Minibinder variants against the toxin RelE

A tyrosine on a strand near the start of the chain is the one aromatic residue in this site on the addiction module toxin RelE. Much of the remaining surface is helical, mixing leucines and other nonpolar side chains with positively charged lysines.

The target sequence is MIEYSDNFLKEAKKLSKKYKLLKTDLKQAVNEILDNQDLGVYLGCDLYKKRVKNSSIPTGKSGGFRIIIYKQVEEKIILISIYSKNDKESLTDEELSELVNLHFNK

The starting design, a minibinder of 76 residues, is SAIERRIADLKQELLDKLLEYLVVFFDPRTMGDEETKKTKALKRAKRKRLKELKAEKQVVRDQIMAAKEELRKAQQ

The two are predicted to dock like this:
Amino acid sequence: MIEYSDNFLKEAKKLSKKYKLLKTDLKQAVNEILDNQDLGVYLGCDLYKKRVKNSSIPTGKSGGFRIIIYKQVEEKIILISIYSKNDKESLTDEELSELVNLHFNK
Amino acid sequence: SAIERRIADLKQELLDKLLEYLVVFFDPRTMGDEETKKTKALKRAKRKRLKELKAEKQVVRDQIMAAKEELRKAQQ
């Protein structure tokens, strides 16, 4: 139960043009999520924000990725958004709700 | 238990499919904006493979759900 939303994949494609090692960073993140050990910080409403290192920038530099994860108890895990900290600080509650609704209401 | 081992094996298979999906999705030969005859063919092959992997992932997911139900009944 991990799924990639269409929005997540679109955002990941854009980021991969700028950050050439994104694939490696995402593979590590998916492995961590599947172990059920690291969904990151709970945001409420079944949402989590996972910090993911950005291997395309020098060690110790800011600009890591954030993955927004939707997980209900005993349900599938959905990656709904990814962004770089350089591009935005966070998503608003309205943006988060819209992305969840977009995935389920297509 | 044997059911628990099977669930663990199926979860590993699911991880392998999830990671292969990312490898195919990020294939650098298909990430450019150029629309040549060669890149159009590569992009069509990519879409076909992603569709196959999505279907294969769903099969493994269904097997996990079925095995989890078997485990739940065995524990009651």

All structures and outcomes here come from computation, and no affinity has been measured. Each variant makes one mutation in the current lead, the best design so far, and is compared with it.

1. What does L18Y do in the binder's first helix? It comes out behind the starting design in the prediction. Neither the leucine version nor the tyrosine version can be placed reliably on the target, so contacts cannot explain the difference. L18 stays.

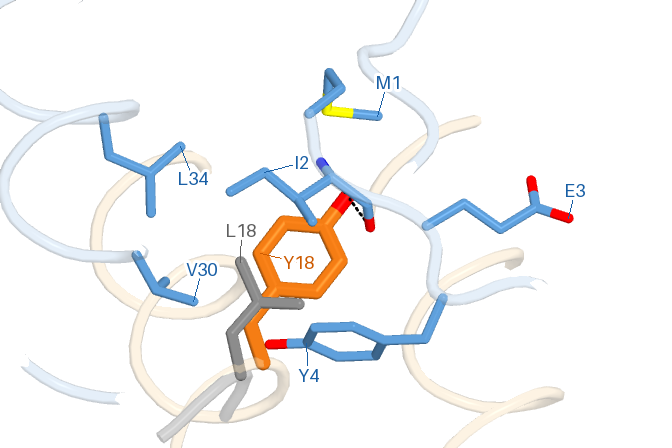
The binder's L18Y mutation, with the old side chain in gray, the new one in orange and target residues including I2, Y4, V30 and L34 in blue. Only one of the repeated predictions is pictured each time, with dashes for its possible hydrogen bonds; the text counts only contacts that most of the models share.

2. How does L19M, one position along, fare? Predicted affinity is far higher, and this variant becomes the current lead. With leucine the binder has no clear placement, whereas with methionine it settles with M19 against the target's K23, L26 and K27. An unbranched, flexible side chain may fit more easily between that leucine and the hydrocarbon stems of the lysines.

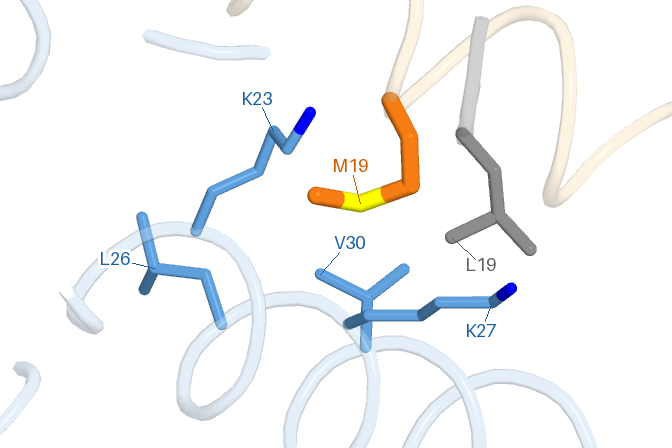
L19M with target residues K23, L26, K27 and V30.

3. What happens when F25V replaces a ring in the first helix with a small branched side chain? The variant falls behind the current lead in the prediction. The binder's F25 rests on the target's L9 and K13, while valine only grazes K13. It is probably too short to cover this patch.

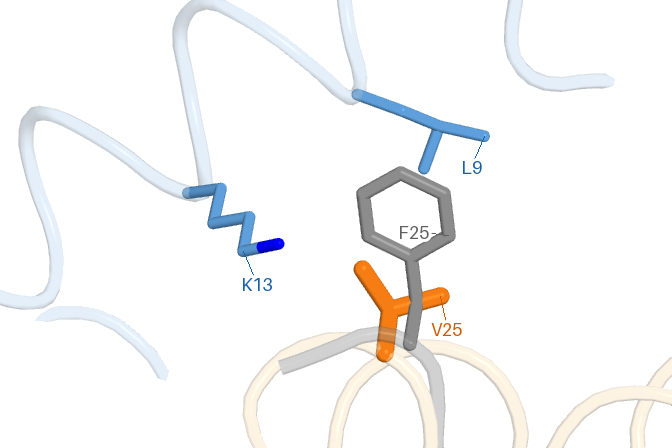
F25V beside the target's L9 and K13.

4. And if L22F adds a ring to the same helix? Predicted affinity is much lower. The binder's L22 nestles against the target's Y4 and L26, bridging a strand and a helix, but with phenylalanine the model finds no dependable arrangement of the complex. The space may be too tight for a rigid ring.

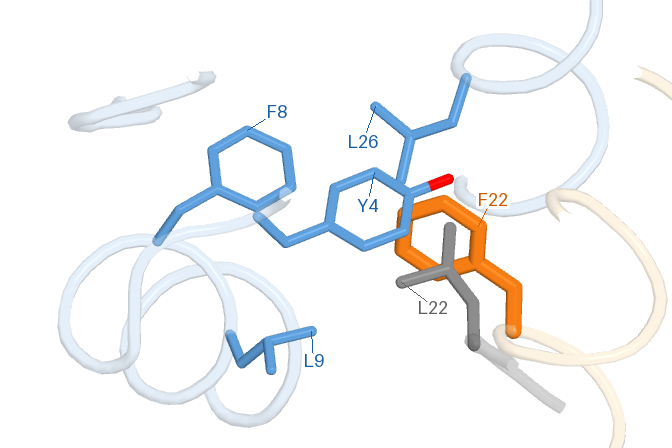
L22F among target residues Y4, F8, L9 and L26.

5. What comes of K11L, which removes a charge earlier in the first helix? It comes out behind in the prediction, so K11 is kept. Lysine and leucine alike only brush the target's L34. The more hydrophobic side chain gains no packing, and the contacts do not account for the decline.

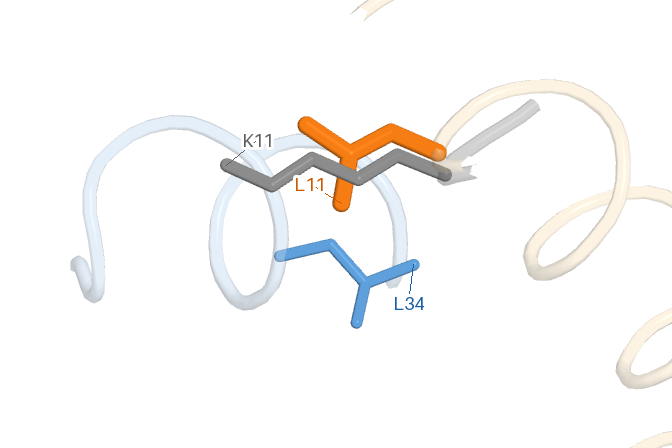
K11L near the target's L34.

6. How does the binder respond to F25T? Its predicted affinity is far lower. In place of a phenylalanine lying on the target's L9 and K13 there is a small polar residue, and the binder's position becomes uncertain. Threonine resembles valine in size, so its hydroxyl may add a polar mismatch to the loss of reach.

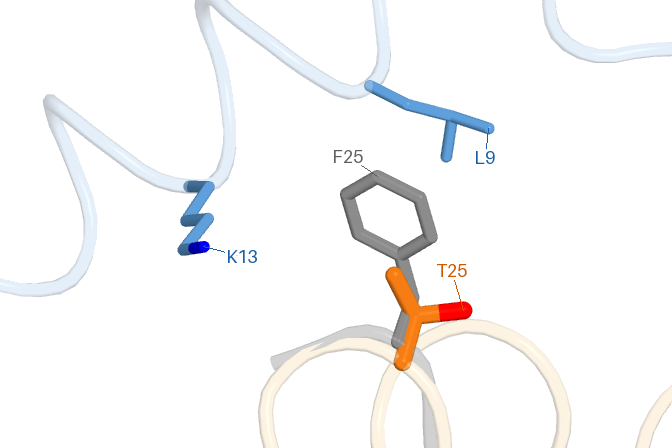
F25T with target residues L9 and K13.

7. What is the effect of L18F, now that the binder carries M19? The prediction puts it far behind. In the current lead, L18 lies against the target's I2 and Y4, and its backbone forms a hydrogen bond to Y4. With phenylalanine no reliable complex emerges. Together with the tyrosine variant, this suggests that rings fit poorly beside the target's strand.

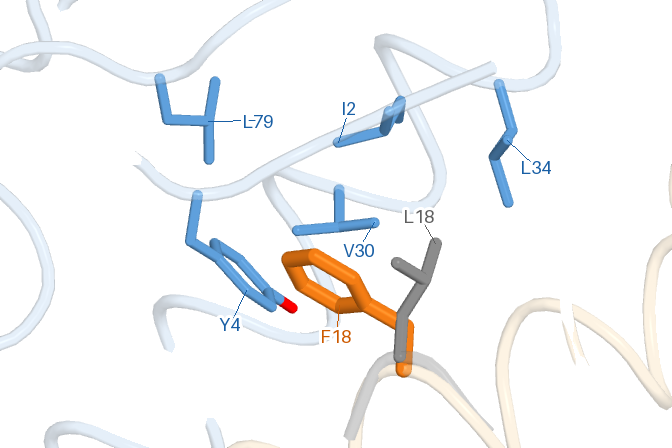
L18F, laid onto the earlier design's pose, with target residues I2, Y4, V30, L34 and L79.

8. Where does L22W leave the binder? It is far behind in the prediction. Leucine's fit against the target's Y4 and L26 gives way to an uncertain placement, as it does with phenylalanine. Both results point to limited room here, and the binder keeps L22.

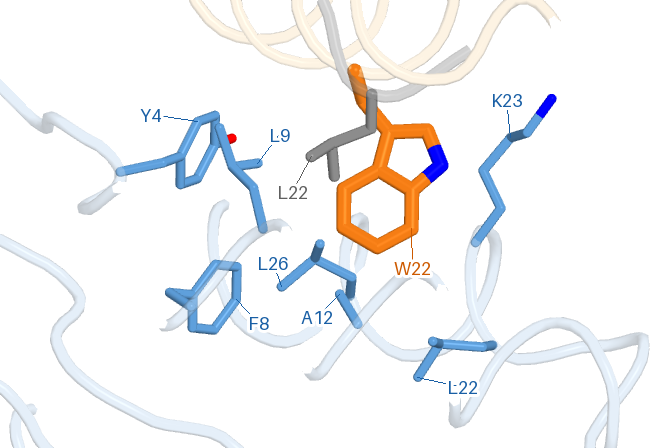
The binder's L22W mutation among target residues including Y4, F8, L9 and L26.

9. What does one more carbon do in V23L, also in the first helix? Predicted affinity is lower. Both valine and leucine touch the target's K23, but the binder's L15 loses its contact with the target's K27. The extra nonpolar bulk finds no new partner and may disturb the neighboring packing.

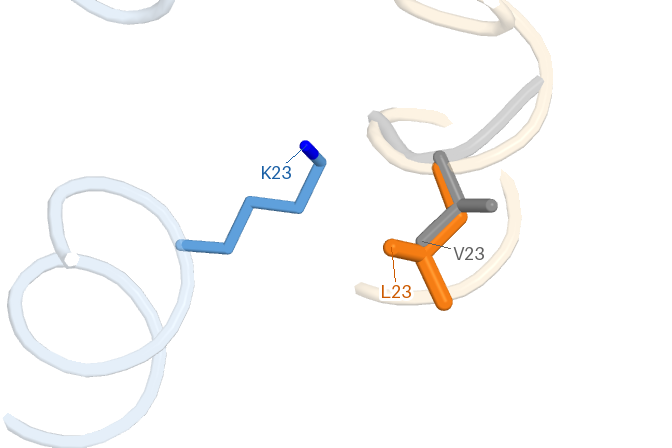
V23L next to the target's K23.

10. What if L15E puts a negative charge in the first helix? This variant comes out far behind in the prediction. The binder's L15 lies along a target helix, touching K27, V30, N31 and L34, and the glutamate version cannot be docked with confidence. Burying a carboxylate against the target's V30 and L34 is probably costly.

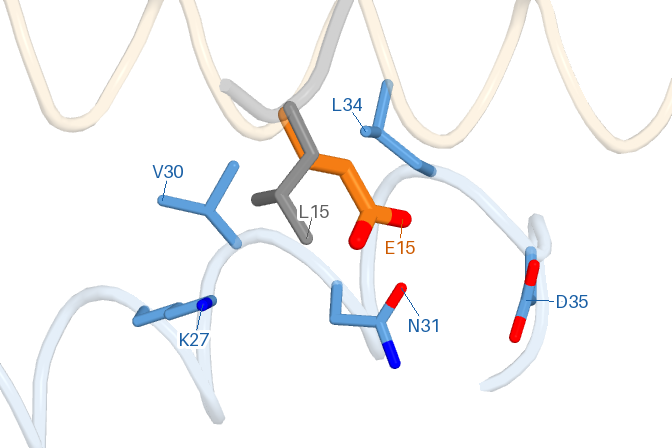
L15E, superimposed on the earlier design's pose, with target residues K27, V30, N31, L34 and D35.

11. How about L15Y at the same position? Predicted affinity is again much lower, and L15 stays. Where leucine meets the target's K27, V30, N31 and L34, tyrosine leaves the binder without a settled position. In this arrangement the spot seems to suit a compact nonpolar side chain better than a charge or a large ring.

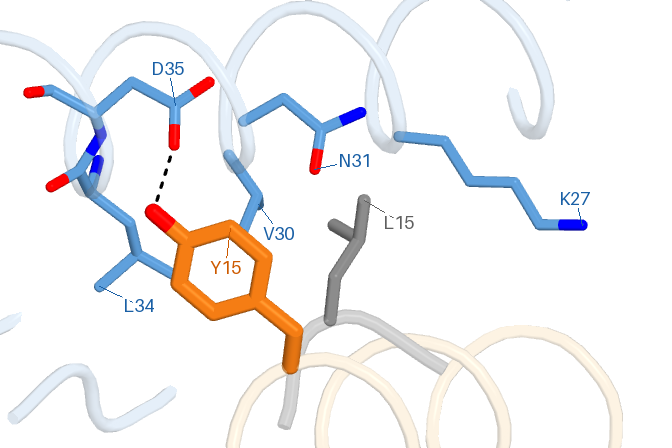
L15Y with the target's K27, V30, N31, L34 and D35.

12. What follows when L18E exchanges a leucine for glutamate? The variant comes out far ahead in the prediction and becomes the current lead, carrying L18E and L19M. Leucine's contacts are with the target's I2 and Y4. Glutamate instead forms a hydrogen bond to the backbone of I2 and rests against I2 and L34.

The binder also shifts on the target. Its M19 gains contacts with the target's V30 and N31 and its L22 reaches K27, while its L15 lets go of all three. Glutamate plausibly suits this spot by offering a polar tip to the strand's backbone and a short hydrocarbon stem to the nearby side chains, although the repacking may contribute too.

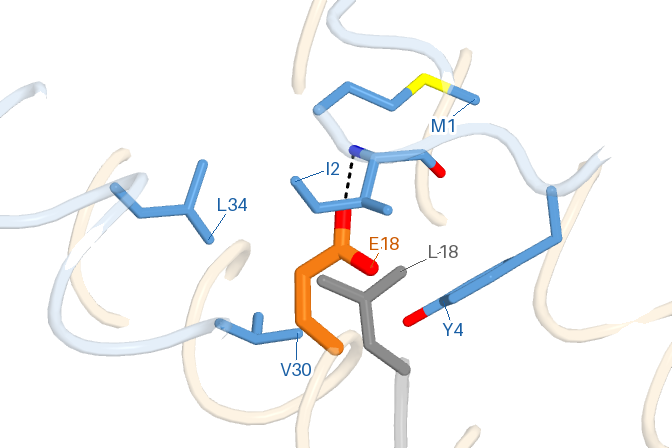
L18E with target residues M1, I2, Y4, V30 and L34.

13. How does L14F, a helical turn earlier, compare with this new lead? Predicted affinity is far lower. The binder's L14 touches the target's M1, and phenylalanine touches both M1 and L34. However, the binder's E18 loses its hydrogen bond and packing with the target's I2, bonding to Y4 instead, and contact with the target's N31 passes from the binder's M19 back to L15. The ring's added contact seems a poor trade for the hold on I2.

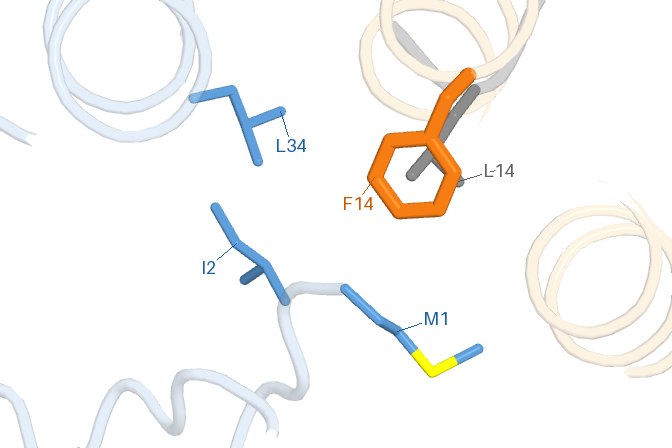
L14F beside the target's M1, I2 and L34.

14. What difference does the added hydroxyl of F25Y make? It puts the variant far behind in the prediction. The binder's F25 now sits against the target's L9 alone, and tyrosine keeps that contact while adding a hydrogen bond to the L9 backbone. These contacts do not explain the drop, though stripping water from the hydroxyl might cost more than the bond returns.

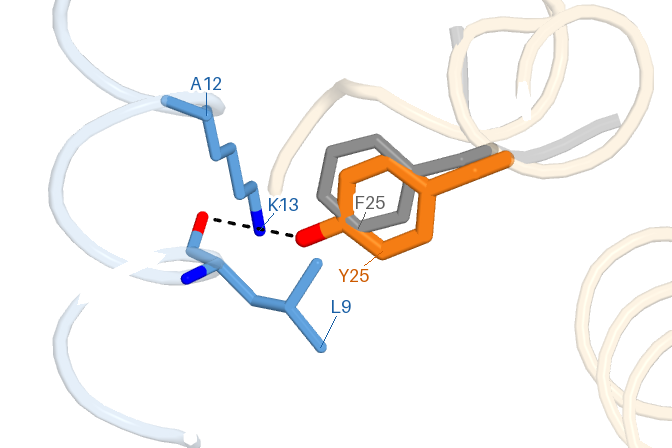
F25Y with target residues L9, A12 and K13.

15. What happens with E18S, a shorter, uncharged polar residue? Predicted affinity falls sharply. The binder's glutamate bonds to the backbone of the target's I2 and touches I2 and L34, whereas the serine version has no trustworthy placement. Serine can form hydrogen bonds, but probably lacks the reach to make this one.

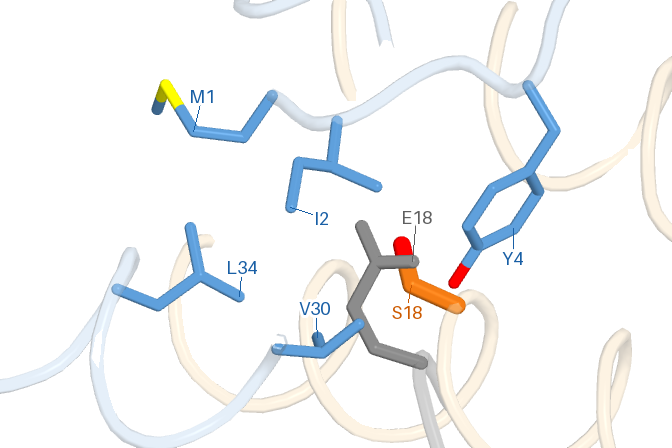
E18S among the target's M1, I2, Y4, V30 and L34.

16. How does V23D, trading a nonpolar side chain for an acid, turn out? It comes out ahead in the prediction and joins L18E and L19M in the current lead. Valine makes only glancing contact with the target's K23 and K27, while aspartate forms salt bridges with both. The binder's L22 loses a contact with the target's V30, but pairing a negative charge with two lysines a helical turn apart appears to outweigh that.

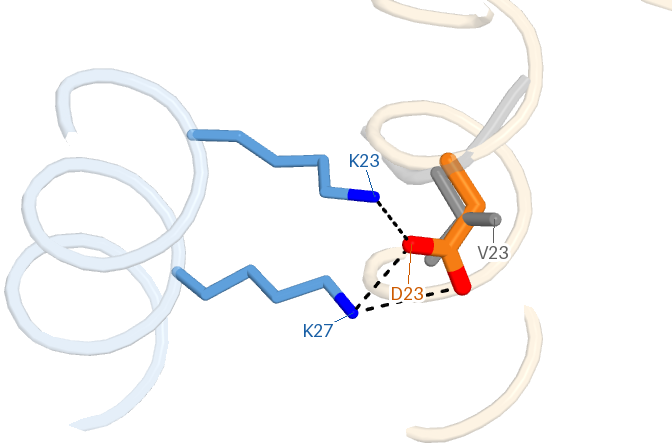
V23D with the target's K23 and K27.

17. What does reversing a charge with E18R do? Predicted affinity is much lower, so E18 remains. Glutamate's hydrogen bond to the target's I2 and its packing with I2 and L34 give way to a complex that cannot be modelled reliably. Arginine is longer, and its side chain donates hydrogen bonds where glutamate accepts them, so it is unlikely to engage the backbone in the same way.

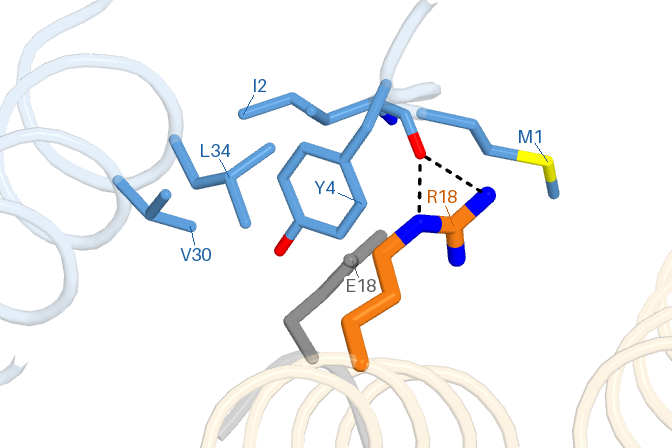
E18R with target residues M1, I2, Y4, V30 and L34.

18. What about R61V, in the binder's second helix? The prediction is about level, and the current lead is unchanged. R61 lies against the target's M1 and K76 and forms a hydrogen bond to the backbone of E74. Valine keeps only the M1 contact. The binder's L14 also parts from M1, and its Q58 loses a hydrogen bond to K76. That so much can go with little effect suggests these contacts with the target's loops contribute modestly.

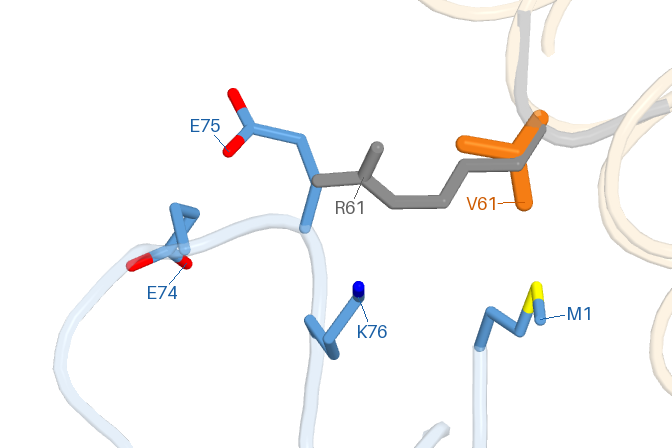
R61V near the target's M1, E74, E75 and K76.

The best design overall carries L18E, L19M and V23D, and comes out far ahead of the starting design in the prediction, with a confidently modelled interface.

Its sequence is SAIERRIADLKQELLDKEMEYLDVFFDPRTMGDEETKKTKALKRAKRKRLKELKAEKQVVRDQIMAAKEELRKAQQ

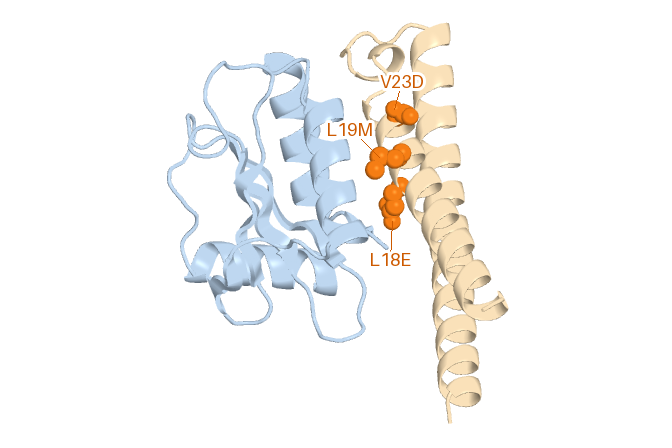
The whole final complex, with the target in pale blue, the binder in pale orange and the side chains that differ from the start as orange spheres.

What does RelE want from a binder? The predictions favor a helix with closely fitted nonpolar side chains and two well-placed acids. On the binder, they favor glutamate at 18 to reach the backbone of the target's I2, and aspartate at 23 to pair with its K23 and K27. Between these, methionine at 19 suits the target's K27, V30 and N31, and leucine at 22 fits its Y4, L26 and K27. Phenylalanine is preferred at binder position 25, against the target's L9, and leucine at 14, against its M1.

The modelled interface also includes the binder's Y21 on the target's Y4, its F26 among the target's A12, S16, L22, K23 and L26, and its D33 paired with the target's K17, though no variant tests these. The second helix meets the target's M1 and K76, and position 61 there tolerates valine.

The predictions disfavor aromatic rings at binder positions 14, 18 and 22, serine or arginine at 18, valine, threonine or tyrosine at 25, and leucine at 11, 19 or 23. Glutamate and tyrosine at 15 also fall behind, at least before the binder shifts. An added contact or hydrogen bond does not by itself raise predicted affinity, which appears to depend more on matching each side chain's size and charge to the surface it faces.